The target is a transketolase-like TK C-terminal-containing protein from Mesomycoplasma ovipneumoniae.

Target sequence: MDSAYYIYKTELAKINILASGSEVGLAKKLIDKLAQNQIFANLISVPILQNLVENSLLIKKLELQKLPIFAIEASNDPLWFKLATVQKFSGHFASGFGESAPGDIVYELKGFNVDYLFEKVLKFLENK

Starting nanobody, numbered sequentially along the chain: QVQLVESVGGLVQPGDSLRLSCAASGPKVRIYGMAWFRQVPGKEREFVSHISSDGSTDYADSVEGRFTISRDSAKRTVYLQMNTLAPEDTAAYYCAASLGYNLDPSDSTFYSSWGQGTLVTVSS

Backbone model:
């Protein structure tokens, strides 16, 4: 299995949503809410971020240059921002305290919930 | 919106066969895969089978070897041939369609269209 791969790919997509590890489940719910609002998205799992950002062939194979990129990870890994050289980029990441957001309530209060992410994606898409 | 209409189910005896169909209508968007799910009251919806536009098929372990999914692409229709039916197969059967490629066809999240369901009862 590649260091990054499509979980869901549609020709209707207006955005690539990238998620790693525990945020893949959250991203699936986000994709569902976006689709209910007629906004279609691809979902790409990124289990090993470093291997993706260092692999230009994989970036091209996944066609990441073709659509805006929105990444979700409960960490503050600066490697995500290397994707801004590939395409319009944004995301939702942790503030740097509490490595992965422990406890469901703290996690959601830091914006790792579908409603907050949905609004953030809408604003991201409107800024162009 | 793609609309899905299942055939009428039925009441059958153990060991009997039954064939369900599901026809897609509505806008001419590409359907990348069609699937059957089933649900027993009080339980979660369960994956049964999937067929992709490429013709590849997937089956839940509980039905593999007994059920066969097929499609008629000209009619945008999927079929489920259910053989050697047992009381444990009693459920409402739902057809579903995806407008994109699903890595895991058993994941109900990515099916954008669903039928209303049809009841199959296998007497005990």
């Amino acid at each position: 299995m590649d260091s990054a791969y499509y979980i869901y790919k549609t020709e209707l997509a207006k955005i690539n949503i990238l998620a790693s590890g525990s945020e893949v489940g959250l991203a699936k719910k986000l994709i569902d809410k976006l689709a209910q609002n007629q906004i279609f998205a691809n979902l790409i799992s990124v289990p090993i971020l470093q291997n993706l950002v260092e692999n230009s062939l994989l970036i091209k194979k996944l066609e990441l240059q073709k659509l805006p990129i929105f990444a979700i990870e409960a960490s503050n890994d600066p490697l995500w921002f290397k994707l801004a050289t590939v395409q319009k980029f944004s995301g939702h990441f942790a503030s740097g305290f509490g490595e992965s957001a422990p406890g469901d309530i703290v996690y959601e209060l830091k914006g790792f919930n579908v409603d907050y992410l949905f609004e953030k994606v809408l604003k991201f898409l409107e800024n162009k | 919106q793609v609309q899905l209409v299942e055939s009428v189910g039925g009441l059958v005896q153990p060991g009997d066969s039954l064939r369900l169909s599901c026809a897609a209508s509505g806008p001419k968007v590409r359907i990348y895969g069609m699937a059957w799910f089933r649900q027993v009251p009080g339980k979660e919806r369960e994956f049964v089978s999937h067929i992709s536009s490429d013709g590849s098929t997937d089956y839940a372990d509980s039905v593999e070897g007994r059920f066969t999914i097929s499609r008629d692409s000209a009619k945008r229709t999927v079929y489920l041939q259910m053989n050697t039916l047992a009381p444990e197969d009693t459920a409402a059967y739902y057809c579903a369609a995806s407008l994109g490629y699903n890595l895991d066809p058993s994941d109900s999240t990515f099916y954008s269209s669903w039928g209303q369901g049809t009841l199959v009862t296998v007497s005990s």

All structures and binding effects described here are computed predictions, and none has been measured.

## Design 1: Asn102Leu

Asn102, in the binder's CDR3 loop, only grazes Ile7 and Tyr8 on a strand of the target. The Asn102Leu variant is predicted to bind worse than the starting design. Leucine does pack against Tyr8, so the contacts do not explain the loss, and the asparagine is retained.

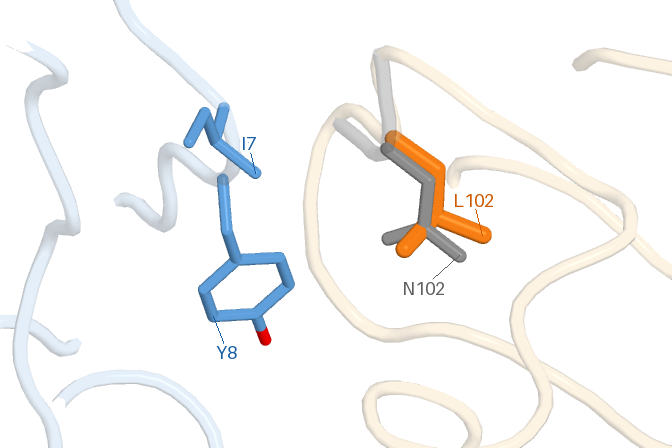
Asn102Leu beside target Ile7 and Tyr8, with the old side chain in gray, the new one in orange and target residues in blue. Dashes in these pictures mark polar contacts in a single prediction; the discussion ignores those that don't recur across predictions.

## Design 2: Leu103Val

The neighbouring Leu103 packs against target Tyr5 and Ile7 and forms a backbone-to-backbone hydrogen bond with Ile7. Should Leu103Val be adopted, the target is expected to be held more weakly. Valine preserves the interactions with Ile7 but loses Tyr5, probably because it is too short to reach it. Leucine stays.

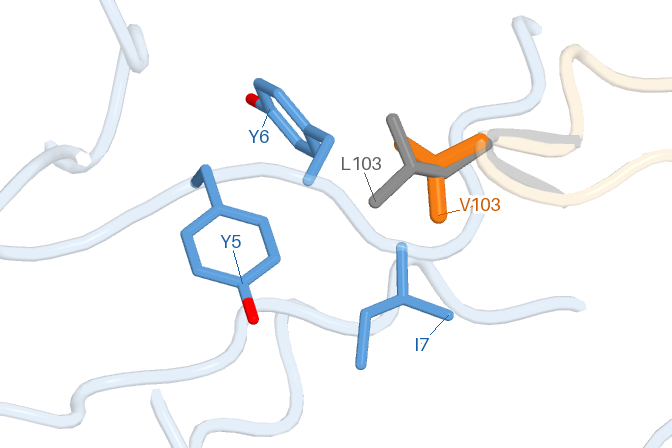
Leu103Val with target Tyr5, Tyr6 and Ile7.

## Design 3: Tyr101Trp

Tyr101, also in CDR3, engages the target through a hydrogen bond between its backbone and that of Lys9. Predicted binding improves with Tyr101Trp. Tryptophan keeps this bond and adds packing against target Tyr6, suggesting that its larger ring system covers aromatic surface that tyrosine leaves unused. This becomes the best design so far.

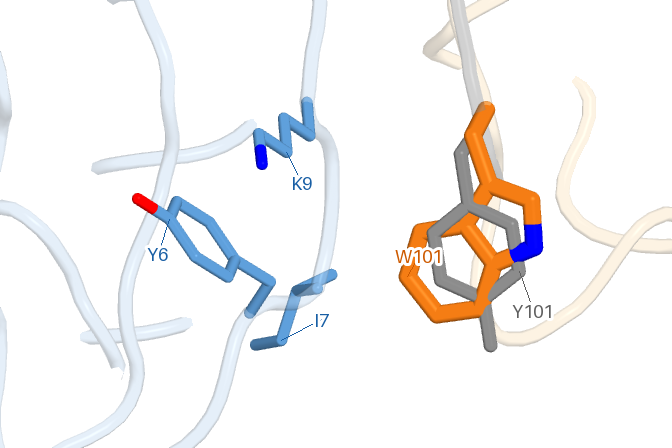
Tyr101Trp with target Tyr6, Ile7 and Lys9.

## Design 4: Asp107Trp

Further along CDR3, Asp107 forms a salt bridge with Lys28 on a target helix. When Asp107Trp is introduced, computed affinity falls sharply. The variant cannot be placed reliably on the target, so its contacts are unknown. Loss of the charge pair, the bulk of tryptophan or both may be responsible, and the substitution is discarded.

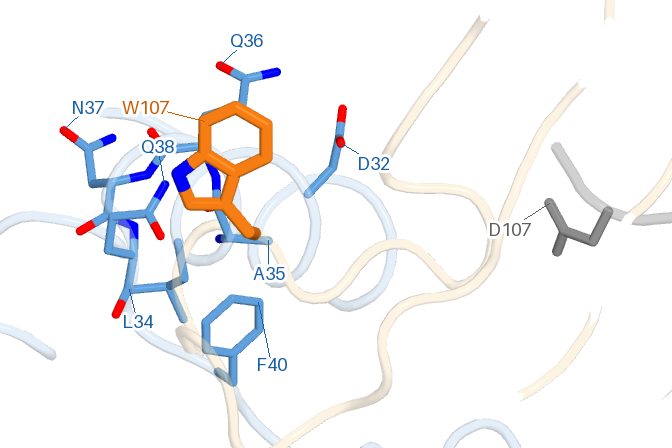
Asp107Trp laid onto the earlier design's pose, with target residues including Asp32, Ala35, Gln38 and Phe40.

## Design 5: Asp107Glu

Asp107Glu lengthens the same partner of target Lys28 by a methylene group. It renders the binder, in the model, about as adherent as the best design so far. Glutamate maintains the salt bridge, which suggests that the negative charge matters more than its exact reach. With no clear gain, aspartate remains.

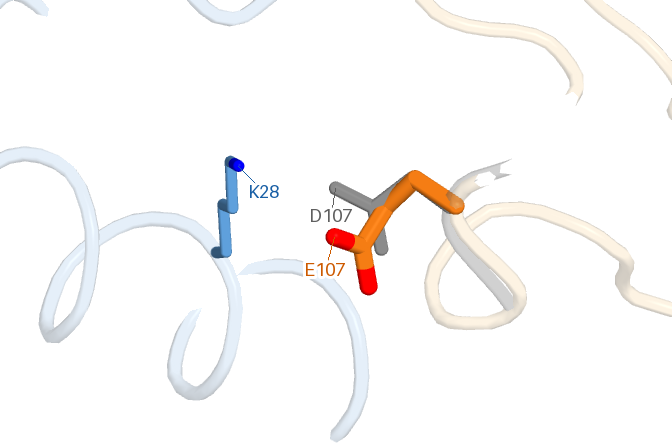
Asp107Glu with target Lys28.

## Design 6: Tyr32Asn and Leu103Phe

Tyr32, in the binder's CDR1, packs against and hydrogen-bonds to target Glu11, while Leu103 rests on Tyr5 and Ile7. The joint effect of Tyr32Asn and Leu103Phe is to lower predicted affinity. Asn32 makes no lasting contact with the target, whereas Phe103 reproduces the packing and backbone bond of leucine. Losing Glu11 is the visible difference, but the cost cannot be assigned to either substitution, and neither is kept.

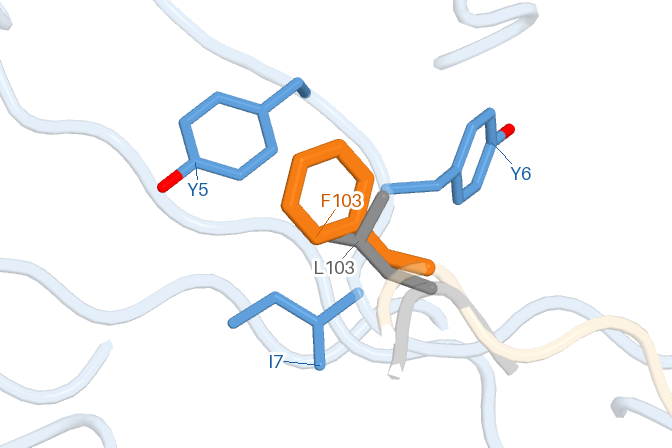
Leu103Phe with target Tyr5, Tyr6 and Ile7.

## Design 7: Leu99Pro and Gly100Trp

In the best design so far, CDR3 residue Leu99 packs against Leu12 and Phe40 in the target's loops and hydrogen-bonds through its backbone to Thr10. The backbone of Gly100 bonds to target Tyr8. The variant carrying Leu99Pro and Gly100Trp is predicted to bind far worse.

Pro99 retains Thr10 and Phe40 but loses Leu12. Trp100 packs against target Tyr8, Lys9, Thr10, Ile31 and Ala35 and bonds to the backbone of Ala41, while Trp101 gains packing on Lys9. Elsewhere, however, binder Leu103, Thr109 and Phe110 lose their packing on Ile7, Lys28 and Ile31, respectively. The added bulk, the rigid proline or both may displace the rest of CDR3, and the pair is dropped.

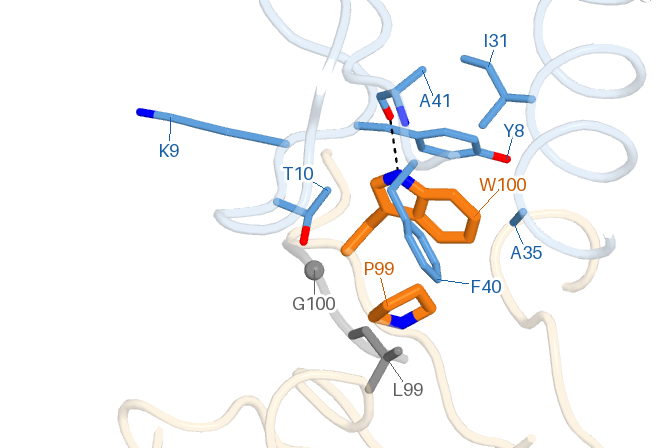
Leu99Pro and Gly100Trp with target residues including Tyr8, Thr10, Ile31 and Phe40.

## Design 8: Leu99Phe and Trp101Tyr

Leu99Phe replaces the side chain lying on target Leu12 and Phe40, and Trp101Tyr the one lying on Tyr6. Should both be adopted, the modelled hold on the target weakens. The backbone bonds to Thr10 and Lys9 survive, but the packing at both positions disappears, as does the bond from Gly100 to Tyr8. Reversing the gain of design 3 probably contributes, leaving the share of Phe99 uncertain. Neither substitution is carried forward.

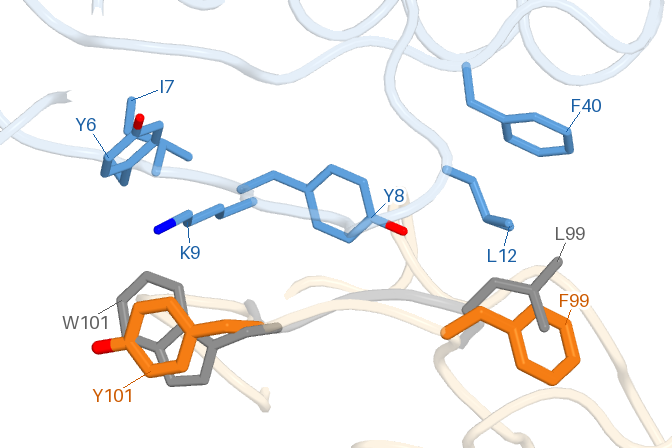
Leu99Phe and Trp101Tyr with target residues including Tyr6, Lys9, Leu12 and Phe40.

## Design 9: Trp101Phe

Trp101, which packs on target Tyr6 and pairs with the backbone of Lys9, is next changed alone. Computed binding worsens with Trp101Phe. Like tyrosine, phenylalanine keeps the backbone bond but misses Tyr6. A single aromatic ring appears too small for this site, so tryptophan stays.

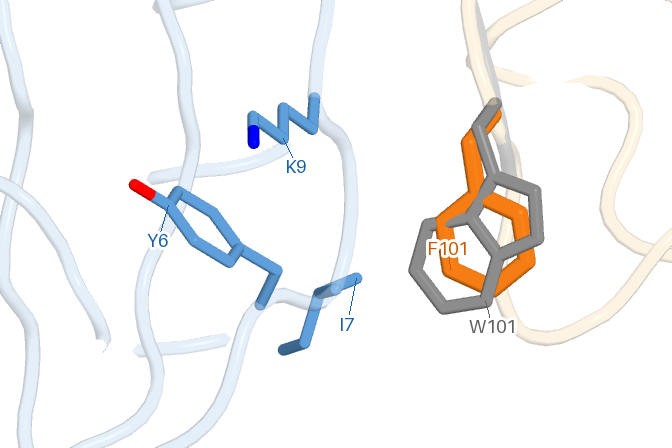
Trp101Phe with target Tyr6, Ile7 and Lys9.

## Design 10: Ser98Asn

Ser98, near the start of CDR3, makes only marginal contact with target Tyr8. When Ser98Asn is introduced, predicted affinity is essentially unchanged. Asn98 hydrogen-bonds to Tyr8, but binder Asn102 loses the packing it has on that residue in the best design so far. The two effects may cancel, and serine is retained.

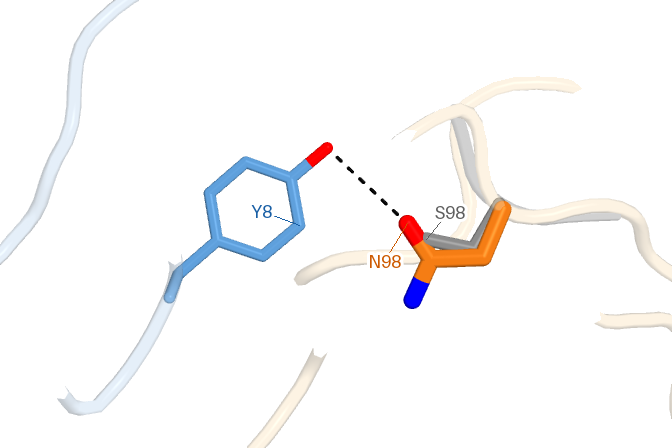
Ser98Asn with target Tyr8.

## Design 11: Leu103Arg

Leu103Arg places a long, charged side chain where leucine packs against target Tyr5 and Ile7. It renders the binder more adherent in the model. Arginine keeps that packing and the backbone bond with Ile7 and adds a hydrogen bond to the backbone of Tyr6, although Asn102 no longer packs on Tyr8. Its aliphatic stem probably stands in for leucine while its polar tip supplies the extra bond. This is now the best design so far.

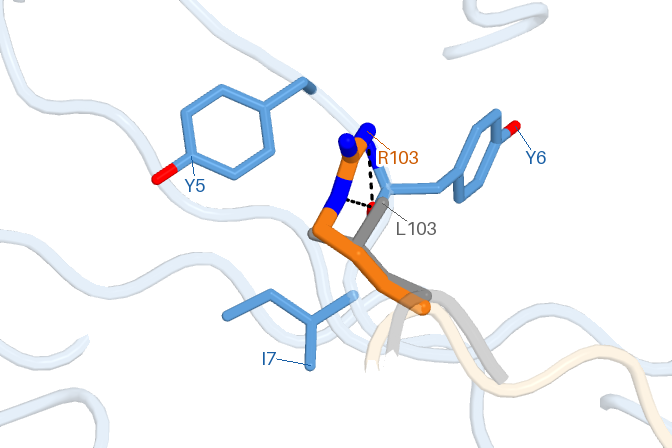
Leu103Arg with target Tyr5, Tyr6 and Ile7.

## Design 12: Tyr32Ile and Thr109Ile

Binder Tyr32 still packs against and bonds to target Glu11, and Thr109 in CDR3 rests on Lys28. The joint effect of Tyr32Ile and Thr109Ile is to raise predicted affinity, and both are carried forward.

Ile32 has no persistent target contact, whereas Ile109 packs across Lys28, Lys29 and Asp32 of the target helix. Binder Asn102 regains its packing on Tyr8, and Phe110 loses Ile31. Wider coverage of the helix, including the nonpolar stems of its lysines, is a plausible explanation, but neither substitution is tested alone. The Glu11 contact is evidently dispensable in this setting, which cautions against blaming design 6 on its loss alone.

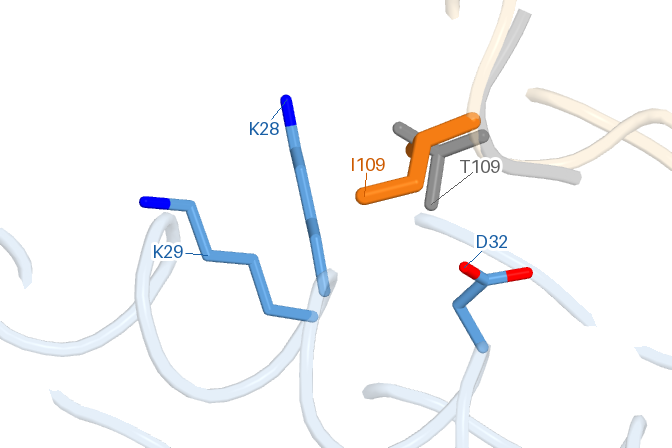
Thr109Ile with target Lys28, Lys29 and Asp32.

## Design 13: Trp101Tyr

With Arg103, Ile32 and Ile109 in place, Trp101 continues to pack against target Tyr6 and bond to Lys9. The Trp101Tyr variant is predicted to bind worse than the best design so far. Once again the backbone bond persists and the Tyr6 packing is lost, supporting the inference that this position needs the larger ring system. Tryptophan is kept.

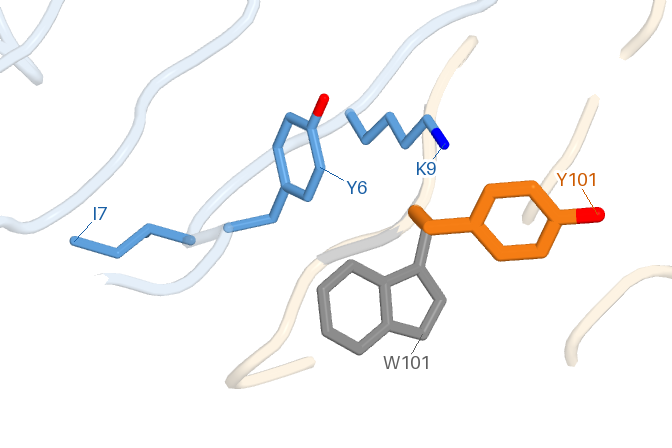
Trp101Tyr with target Tyr6, Ile7 and Lys9.

## Design 14: Gly100Asn

Gly100 has no side chain and contacts target Tyr8 through a backbone hydrogen bond. Should Gly100Asn be adopted, the target is expected to be held far more weakly. No reliable binding arrangement emerges for this variant. Consistent with design 7, the position may have little room for a side chain or may require a backbone conformation that favors glycine, which is retained.

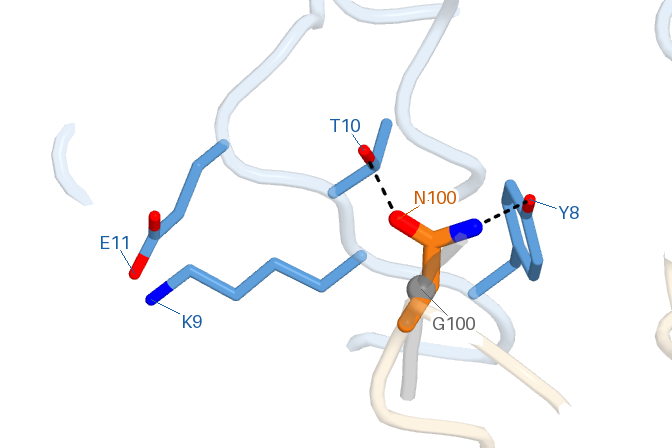
Gly100Asn with target Tyr8, Lys9, Thr10 and Glu11.

## Design 15: Asn102Arg

In the best design so far, binder Asn102 packs against target Tyr8. Predicted binding worsens with Asn102Arg, and the substitution is not kept. Arginine also packs on Tyr8, so, as with leucine, the contacts offer no explanation. The small, neutral asparagine may better suit the shape of the loop.

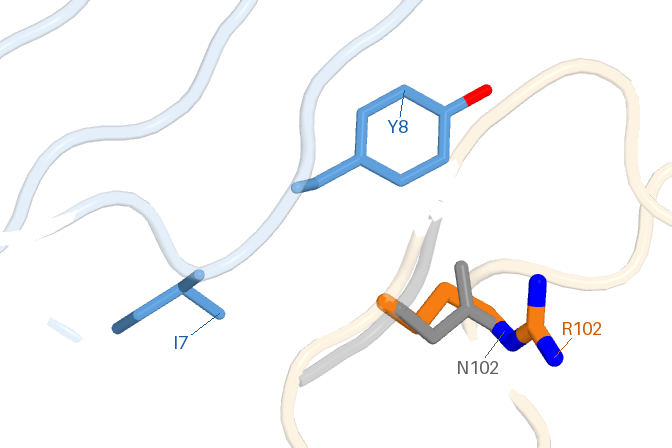
Asn102Arg with target Ile7 and Tyr8.

## What the target favors

The best design overall is design 12, which differs from the start by Tyr32Ile, Tyr101Trp, Leu103Arg and Thr109Ile. Its interface is modelled with confidence, and it is predicted to bind far better than the starting nanobody.

Final sequence: QVQLVESVGGLVQPGDSLRLSCAASGPKVRIIGMAWFRQVPGKEREFVSHISSDGSTDYADSVEGRFTISRDSAKRTVYLQMNTLAPEDTAAYYCAASLGWNRDPSDSIFYSSWGQGTLVTVSS

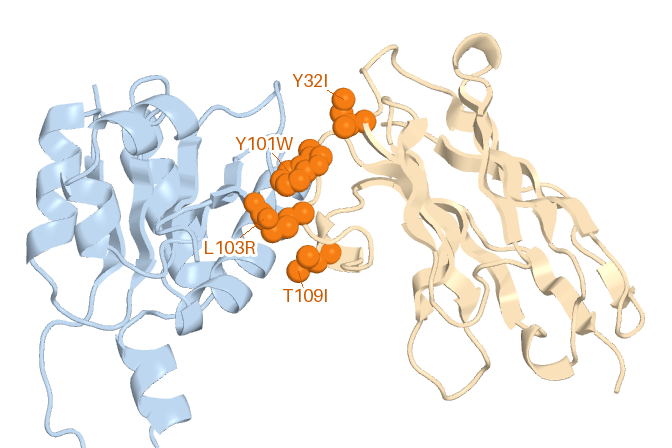
The final complex, with the target in pale blue, the binder in pale orange and the side chains that differ from the start as orange spheres.

The predictions favor a CDR3 that hydrogen-bonds along the target from Tyr6 to Thr10, largely through its backbone, while also gripping the helix around Lys28. Along the first stretch, they favor tryptophan at binder position 101 to reach Tyr6, and arginine at 103 to combine packing on Tyr5 and Ile7 with a bond to the Tyr6 backbone. Glycine at 100 and asparagine at 102 are best preserved, as is Leu99 against Leu12 and Phe40, although it is only ever replaced alongside another residue.

At the helix, the predictions favor an acidic residue at binder position 107, where aspartate and glutamate serve about equally. Hydrophobic Ile109 belongs to the best design, with its benefit unseparated from that of Ile32. Phe110, which is never varied, spans strand and helix by packing on target Ile7, Tyr8 and Lys28. The predictions argue against adding a side chain at 100, using a single ring at 101, placing leucine or arginine at 102, shortening 103, or exchanging the acid at 107 for a bulky aromatic residue.